# Tuning a nanobody against a SEA domain-containing protein

The target is a SEA domain-containing protein from the Patescibacteria group, possibly just one domain of it.

Target sequence: MNMTKLLKQGDFFKSSDLSLAVTISLWFPLDLIDKTNPKRAEFIFKREQGLDELVESYWSGKLRIEPKQFTSQMRIIKSRLYEN

Starting nanobody, numbered sequentially along the chain: QVQLVESGGGLVQAGGSLRLSCAASRSISNFLIMGWYRQAPGKQRELVADIIGEDNTRYADSVKGRFTIARDNAKNTAYLQMNSLKPEDTAVYYCNALPPGRGGEHLWGQGTQVTVSS

The predicted pose of the binder on its target:
Amino acid sequence: MNMTKLLKQGDFFKSSDLSLAVTISLWFPLDLIDKTNPKRAEFIFKREQGLDELVESYWSGKLRIEPKQFTSQMRIIKSRLYEN
Amino acid sequence: QVQLVESGGGLVQAGGSLRLSCAASRSISNFLIMGWYRQAPGKQRELVADIIGEDNTRYADSVKGRFTIARDNAKNTAYLQMNSLKPEDTAVYYCNALPPGRGGEHLWGQGTQVTVSS
Repeated sequence: MNMTKLLKQGDFFKSSDLSLAVTISLWFPLDLIDKTNPKRAEFIFKREQGLDELVESYWSGKLRIEPKQFTSQMRIIKSRLYEN
Repeated sequence: QVQLVESGGGLVQAGGSLRLSCAASRSISNFLIMGWYRQAPGKQRELVADIIGEDNTRYADSVKGRFTIARDNAKNTAYLQMNSLKPEDTAVYYCNALPPGRGGEHLWGQGTQVTVSS
């Protein structure tokens, strides 16, 4: 099965912003980290119900996250990012 | 661990009303989704209503105009007001939530029976 069959246009949210990706990963599983450009990894999430609303809340400054939960998740995502 | 406990189910005549409550054992202020699903005997579990964030509500077509969902973060509780009940609303109603920090895994309550007699 090729990537085109698994990845529909508009079915995914992508961002190179680490802090946003860590934030999203608190509620939605991180699908893939695209490291094709090693200087600009892209974090890829399947677009599921609630994701777009979460991203809007993040940028509008309305989102509230417990600090230790965020920093713990940051460590997990960074570990995955720098793995191999 | 966070637990969800439903209450307010029971037996009611068609045309009647019930209010379901879902109480969480911890703060729900950072839950992205709170909602209800229902499952009738022999059927698959289906979405009834949910709230995404603070005020983005969704309803199944079969309940629009009759059911109202609300969340009260101060009481760590979500509510489902069910009006104009019909026999086809008979089901076990399950509270559902999406908290942060569980890898995207939803929490489920144990369910509360709603039975609507004709």

All structures and changes in binding described here are computed predictions, and none has been checked by experiment.

## 1. p.Ile52Leu

The first mutant swaps isoleucine for its isomer in the nanobody's CDR2, where Ile52 rests against the target's Gln49, Gly50 and Glu53. The substitution is predicted to be harmful, so the starting design remains the parent sequence.

The mutant has no reliable binding pose to inspect. Both side chains are hydrophobic and equal in size, which suggests that the position of the branch matters.

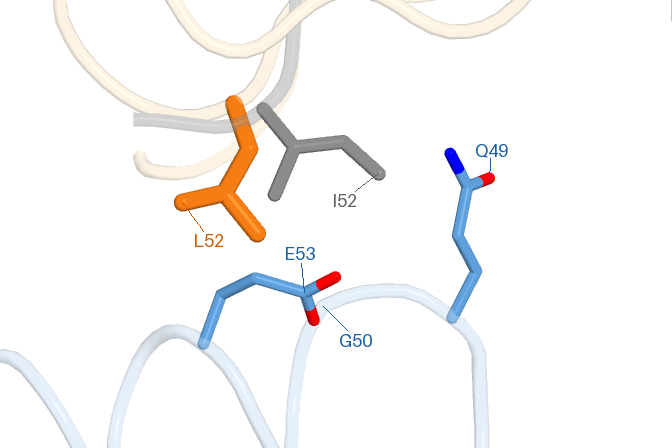
Close-up of p.Ile52Leu with target Gln49, Gly50 and Glu53, showing the old side chain in gray, the new one in orange and target residues in blue. The close-ups each come from a single predicted structure, whose polar contacts are dashed; a bond that most other predictions lack is treated as absent in the text.

## 2. p.Gly101Leu

In CDR3, Gly101 makes a backbone-to-backbone hydrogen bond with target Leu26. Giving it a leucine side chain is predicted to be helpful, and this mutant becomes the parent sequence.

Leu101 keeps the hydrogen bond and also packs against target Leu26 and Gln69, both in helices. Covering surface that glycine cannot reach probably outweighs a lost contact between nanobody Leu32 and target Gly50.

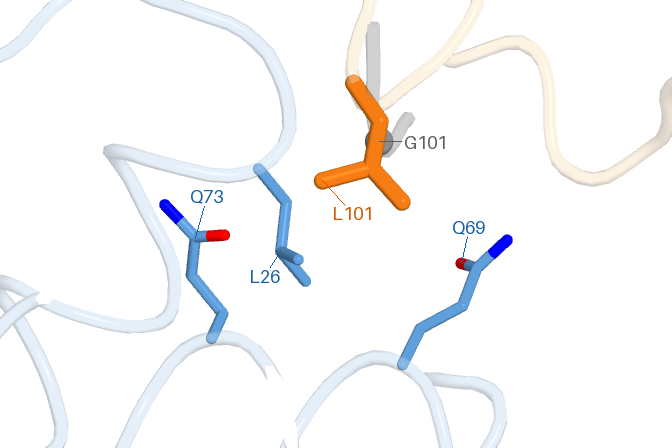
The p.Gly101Leu substitution beside target Leu26, Gln69 and Gln73.

## 3. p.Pro99Leu

Pro99, also in CDR3, only grazes the target's Leu26 and Trp27. With leucine here, the mutant scores far below the parent sequence and is dropped.

No dependable pose emerges. Since proline contributes so little direct contact, its value may lie in the ring, which restricts the backbone and could hold CDR3 in shape.

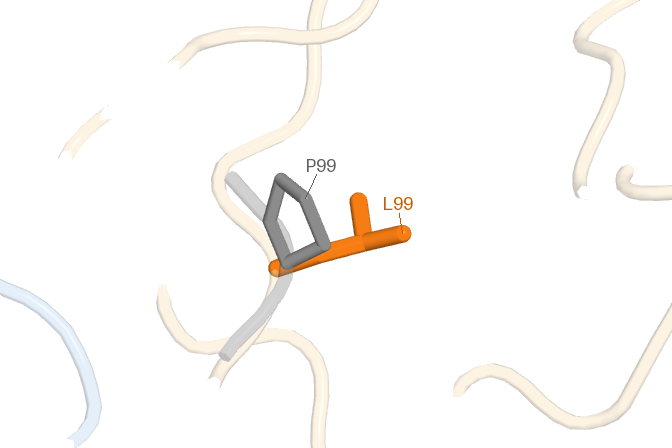
The p.Pro99Leu substitution, with no target residue near enough to draw.

## 4. p.Asn30Asp and p.Arg58Lys

This mutant carries two substitutions. Asn30 in CDR1 has a backbone hydrogen bond to target Trp27, while Arg58 in CDR2 packs against and hydrogen-bonds to target Gln49. Together the changes score above the parent sequence, and both are carried forward.

Asp30 retains the bond to Trp27 and adds one to target Gln69. Lys58 leaves Gln49 for target Glu53, packing against it and forming a salt bridge, while the nanobody's Tyr37 and Asp50 pick up hydrogen bonds to Gln49. The polar partners may be better matched this way, but neither substitution can take the credit alone.

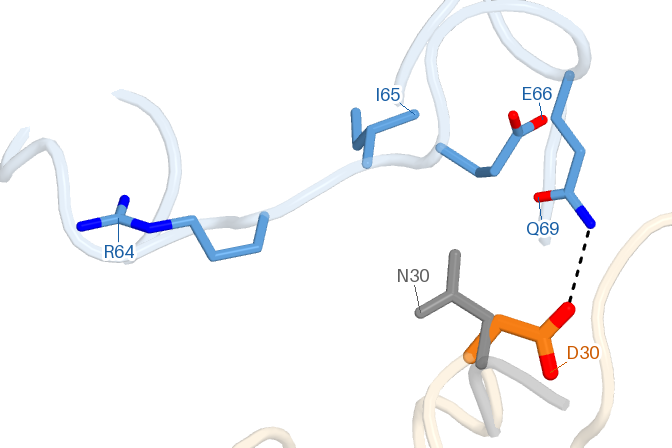
The p.Asn30Asp substitution with target Arg64, Ile65, Glu66 and Gln69.

## 5. p.Asp50Arg

Here the charge is reversed at Asp50, a CDR2 residue that hydrogen-bonds to target Gln49. The change is predicted to be harmful and is not kept.

Arg50 still bonds to Gln49 and even forms a salt bridge with target Glu53, but nanobody Tyr37 loses its bond to Gln49. Because Lys58 already pairs with Glu53, another long, positive side chain may crowd the area for little return.

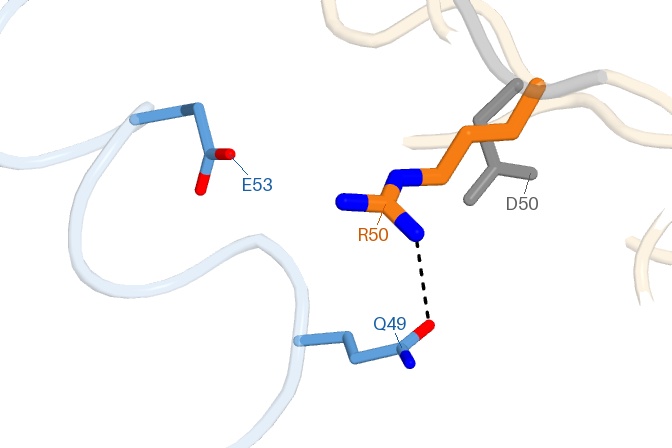
The p.Asp50Arg substitution near target Gln49 and Glu53.

## 6. p.Lys58Tyr

Tyrosine replaces the CDR2 lysine that lies against target Glu53 and forms a salt bridge with it. This mutant scores below the parent sequence, so lysine stays.

Tyr58 finds no lasting contact with the target. Its stiff ring may be awkward to place here, and it offers nothing in exchange for the interactions it removes.

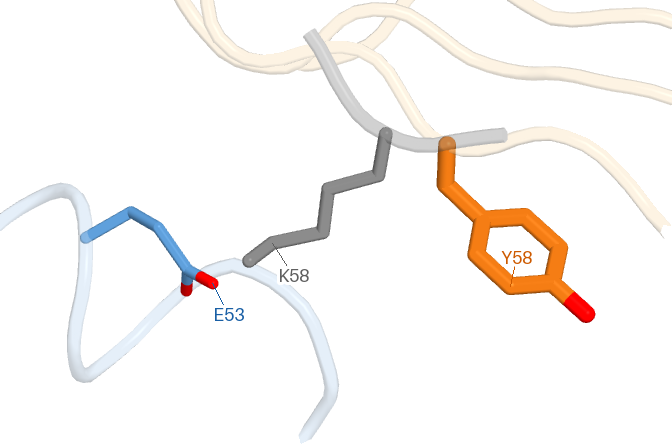
The p.Lys58Tyr substitution alongside target Glu53.

## 7. p.Asp30Gly

Asp30 in CDR1 has a backbone hydrogen bond to target Trp27 and a further bond to target Gln69. Removing its side chain is predicted to be harmless, though with no gain the parent sequence is unchanged.

Gly30 preserves the bond to Trp27 and gives up the one to Gln69. The latter therefore seems dispensable, perhaps because water can satisfy these polar groups about as well.

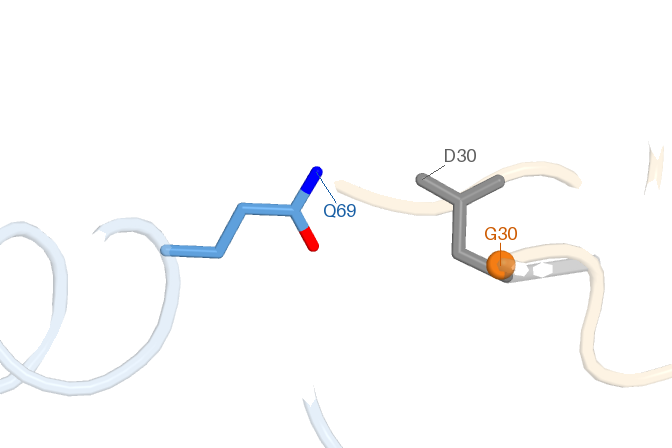
The p.Asp30Gly substitution with target Gln69.

## 8. p.Leu32Trp

Leu32 in CDR1 nestles against a hydrophobic patch formed by the target's Trp27, Phe28 and Leu54. Enlarging it to tryptophan is predicted to be very harmful, and the mutant is discarded.

The complex no longer has a convincing pose. Tryptophan suits a greasy surface chemically, but its double ring is probably too large for the space leucine fills.

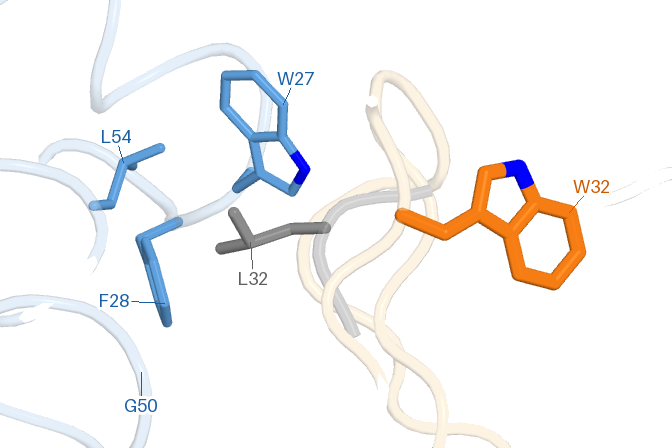
The p.Leu32Trp substitution among target Trp27, Phe28, Gly50 and Leu54.

## 9. p.Leu32Arg and p.Gly103Asn

Arginine now replaces Leu32 on that same patch, and asparagine replaces Gly103, a CDR3 residue that just brushes target Pro29. The pair scores far below the parent sequence, and neither is retained.

The resulting pose is too uncertain to interpret. Burying a charge against the target's Trp27, Phe28 and Leu54 is a plausible cost, but CDR3 might also need glycine's flexibility, and this mutant cannot separate the two effects.

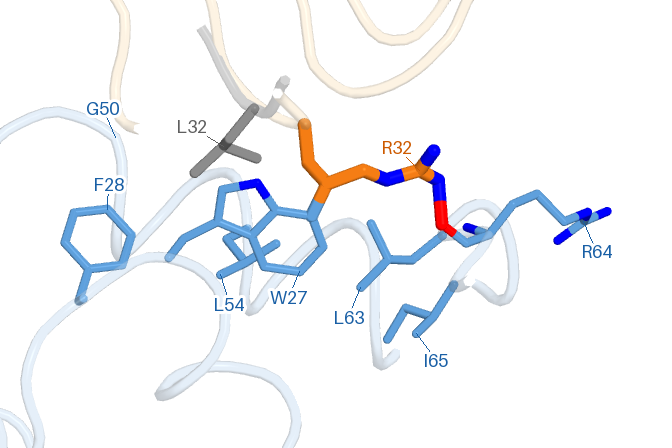
The p.Leu32Arg substitution with target Trp27, Phe28, Gly50, Leu54, Leu63, Arg64 and Ile65.

## 10. p.Pro100Lys

The ring of Pro100 in CDR3 sits against target Trp27. A lysine in its place is predicted to be severely harmful, so the parent sequence stands.

No trustworthy pose is found. Proline packs well on aromatic rings and stiffens a loop, and a flexible, charged side chain likely sacrifices both advantages.

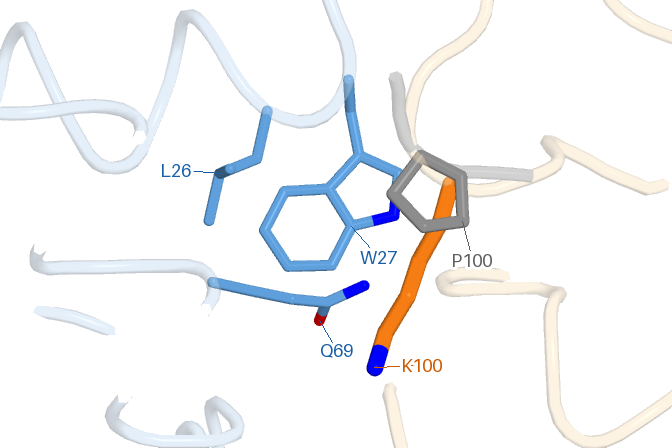
The p.Pro100Lys substitution near target Leu26, Trp27 and Gln69.

## 11. p.Asp30Leu

This mutant puts a hydrophobic side chain in place of Asp30, the CDR1 residue bonded to target Trp27 and Gln69. It scores below the parent sequence and is set aside.

Leu30 keeps only the backbone bond to Trp27. Nanobody Ser29 takes over the bond to Gln69, while nanobody Tyr37 loses its bond to target Gln49. Since glycine is tolerated here, the trouble is probably leucine's greasy bulk in polar surroundings, more than the absence of aspartate.

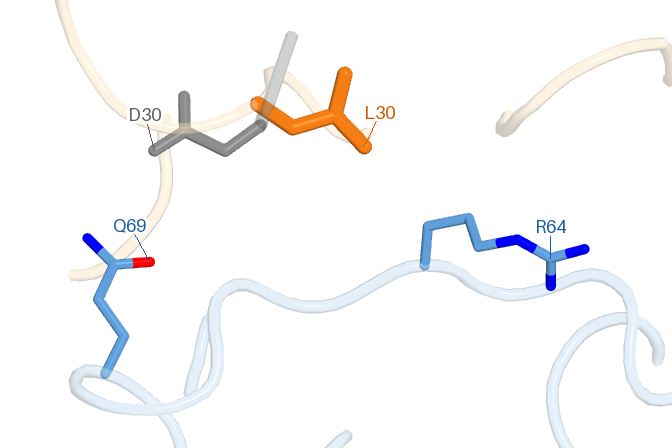
The p.Asp30Leu substitution beside target Arg64 and Gln69.

## 12. p.Pro99Asp

Pro99 in CDR3, which now makes only glancing contact with target Trp27, becomes aspartate. The mutant falls far below the parent sequence in score and is dropped.

As with leucine, there is no reliable pose. A similar result from hydrophobic and charged replacements supports the idea that the loop depends on proline's backbone geometry.

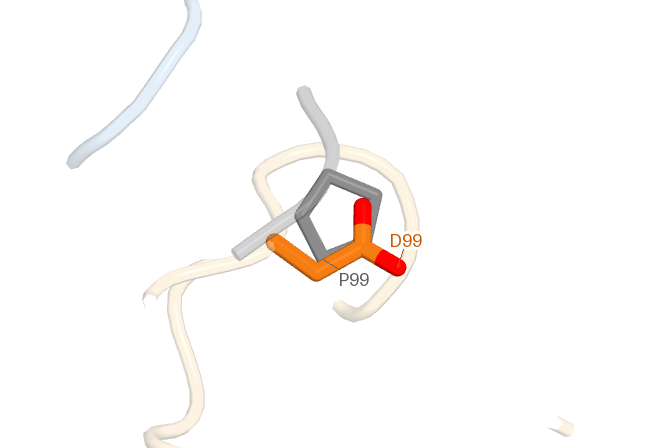
The p.Pro99Asp substitution, with no target residue within drawing range.

## 13. p.Leu32Gln

Glutamine, uncharged and close to leucine in size, replaces the CDR1 residue that contacts target Trp27, Phe28 and Leu54. It is predicted to be strongly harmful, and Leu32 stays.

The mutant fails to settle into a credible pose. Taken with the tryptophan result, this suggests that the patch needs a side chain that is both nonpolar and moderate in size.

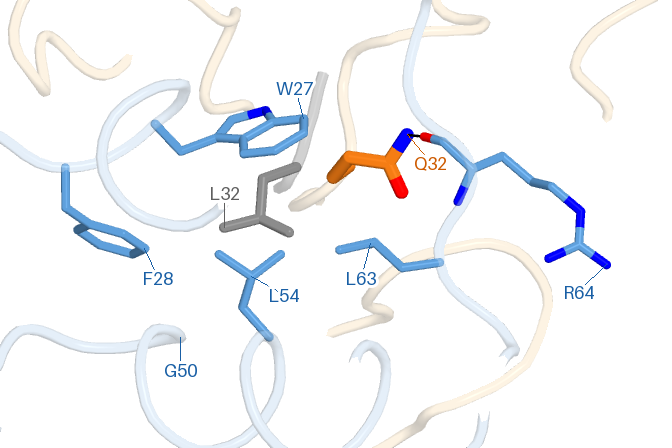
The p.Leu32Gln substitution with target Trp27, Phe28, Gly50, Leu54, Leu63 and Arg64.

## 14. p.Gly53Leu

The nanobody's Gly53, in CDR2, has no consistent contact with the target. Leucine here is predicted to be helpful, making this mutant the new parent sequence.

Leu53 packs against the target's Glu53, which sits in a helix. Nanobody Leu32 also regains contact with target Gly50, although nanobody Tyr37 loses its bond to target Gln49. Glutamate has a nonpolar stretch below its charged tip, and covering it may account for the gain.

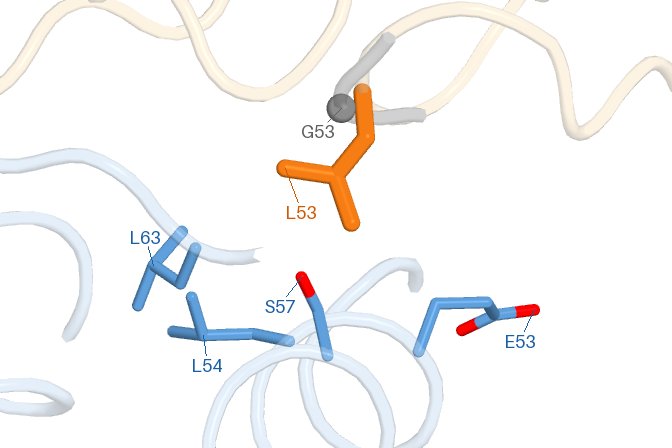
The p.Gly53Leu substitution near target Glu53, Leu54, Ser57 and Leu63.

## 15. p.Lys58Asp

Lys58 in CDR2, still salt-bridged to target Glu53, is exchanged for a negatively charged residue. The mutant scores below the parent sequence and goes no further.

Aspartate makes no stable target contact, and nanobody Asn56 stops packing against Glu53. Repulsion between the two acidic groups could be pushing this part of CDR2 away.

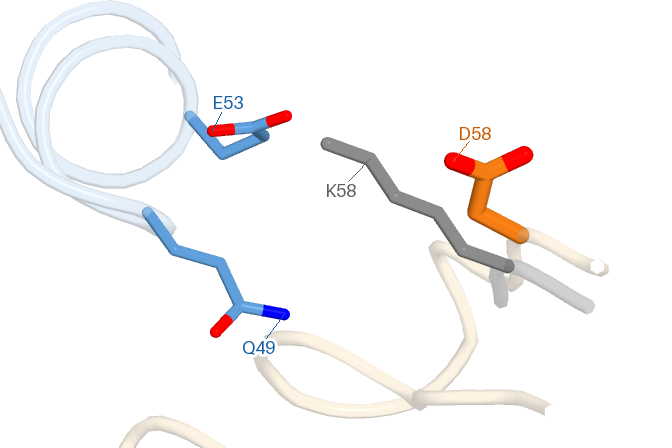
The p.Lys58Asp substitution with target Gln49 and Glu53.

## 16. p.Leu98Phe

Leu98 in CDR3 leans on the target's Trp27 and Phe28. Phenylalanine is predicted to be harmless but no real improvement, so the parent sequence keeps leucine.

Phe98 packs against the same two rings, and nanobody Gly104 gains a backbone-to-backbone hydrogen bond with Trp27. The site appears to have room for a larger nonpolar group without rewarding it.

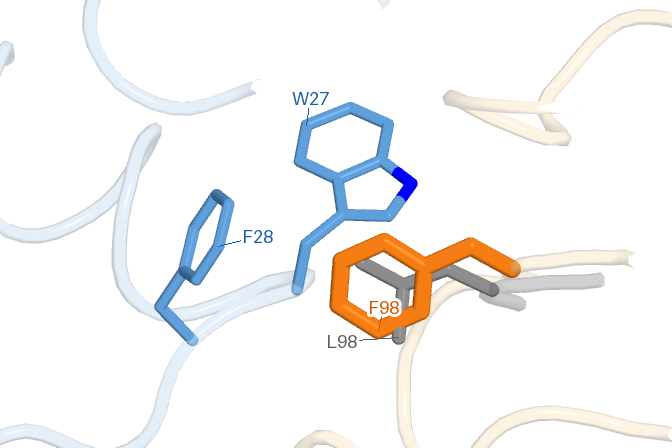
The p.Leu98Phe substitution against target Trp27 and Phe28.

## 17. p.Lys58Leu

This time an uncharged, aliphatic residue replaces the CDR2 lysine paired with target Glu53. The mutant scores about level with the parent sequence, which is retained.

Leu58 forms no salt bridge and only skims target Gln49, so the bridge appears not to be essential. The penalties for tyrosine and aspartate may instead reflect awkward bulk and an unfavorable charge, respectively.

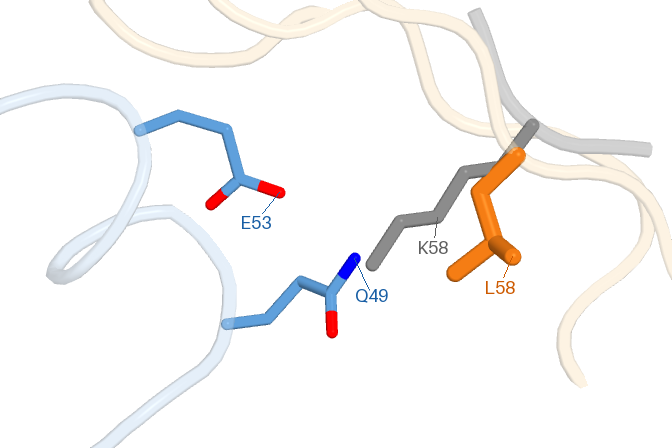
The p.Lys58Leu substitution beside target Gln49 and Glu53.

## 18. p.Gly104Met

Gly104 in CDR3 makes faint contact with target Trp27 and Pro29. Introducing methionine is predicted to be harmful, and the substitution is left behind.

Met104 does pack against the target's Trp27, Phe28 and Pro29, so the contacts do not explain the result. One possibility is that the loop needs a backbone shape that glycine adopts more easily.

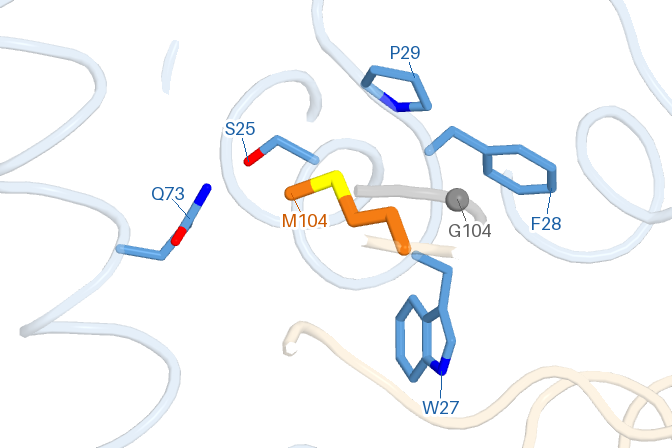
The p.Gly104Met substitution with target Ser25, Trp27, Phe28, Pro29 and Gln73.

## 19. p.Leu98Tyr

Tyrosine takes the place of Leu98, the CDR3 residue resting on target Trp27 and Phe28. This mutant scores far below the parent sequence and is not adopted.

Tyr98 keeps both packing contacts and adds a hydrogen bond to the backbone of Trp27, which on its face looks favorable. Yet it differs from the tolerated phenylalanine only by a hydroxyl. Burying that group, or shifting the ring to accommodate it, may cost more than the bond returns.

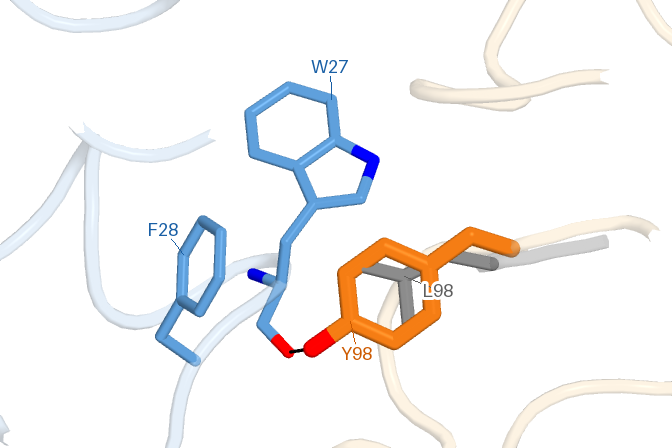
The p.Leu98Tyr substitution next to target Trp27 and Phe28.

## The best design

Mutant 14 is the overall best, carrying p.Asn30Asp, p.Gly53Leu, p.Arg58Lys and p.Gly101Leu. It scores far above the starting nanobody, and its interface is predicted with confidence.

Final sequence: QVQLVESGGGLVQAGGSLRLSCAASRSISDFLIMGWYRQAPGKQRELVADIILEDNTKYADSVKGRFTIARDNAKNTAYLQMNSLKPEDTAVYYCNALPPLRGGEHLWGQGTQVTVSS

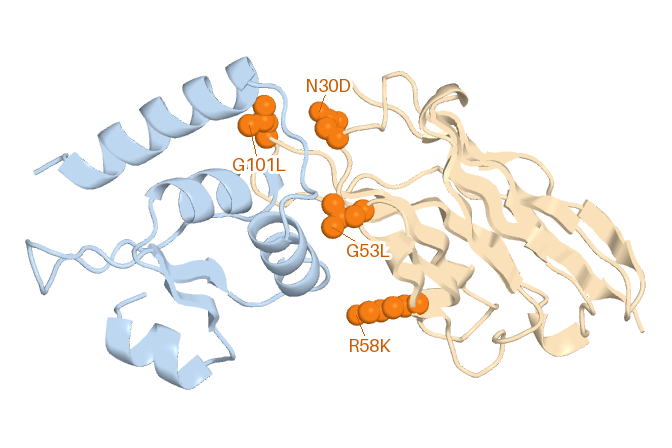
The whole final complex, with the target in pale blue, the nanobody in pale orange and side chains that differ from the start as orange spheres.

## What this target wants from a binder

The predictions favor close, nonpolar packing around the target's Trp27 and Phe28. On the nanobody, that means leucine at position 32, leucine or phenylalanine at 98, and proline at 100. Pro99 seems to support this arrangement by shaping CDR3, while the backbones at positions 30 and 101 hydrogen-bond to target Trp27 and Leu26. Aspartate and glycine serve about equally well at 30.

A second patch, around target Gln49, Gly50 and Glu53, meets CDR2. Here the predictions favor isoleucine at nanobody position 52, aspartate at 50, and lysine or leucine at 58, with Asn56 also packing against Glu53. The clearest individual gains come from replacing glycine with leucine at nanobody positions 53 and 101, where each new side chain reaches a target helix.

The predictions argue most strongly against replacing either CDR3 proline, putting an oversized or polar residue at nanobody position 32, or adding a hydroxyl to a ring at 98. They also disfavor leucine at 30 or 52, arginine at 50, tyrosine or aspartate at 58, and methionine at 104. An extra contact, hydrogen bond or salt bridge does not by itself improve predicted binding, and seems to pay only when the side chain fits the space and the loop that carries it.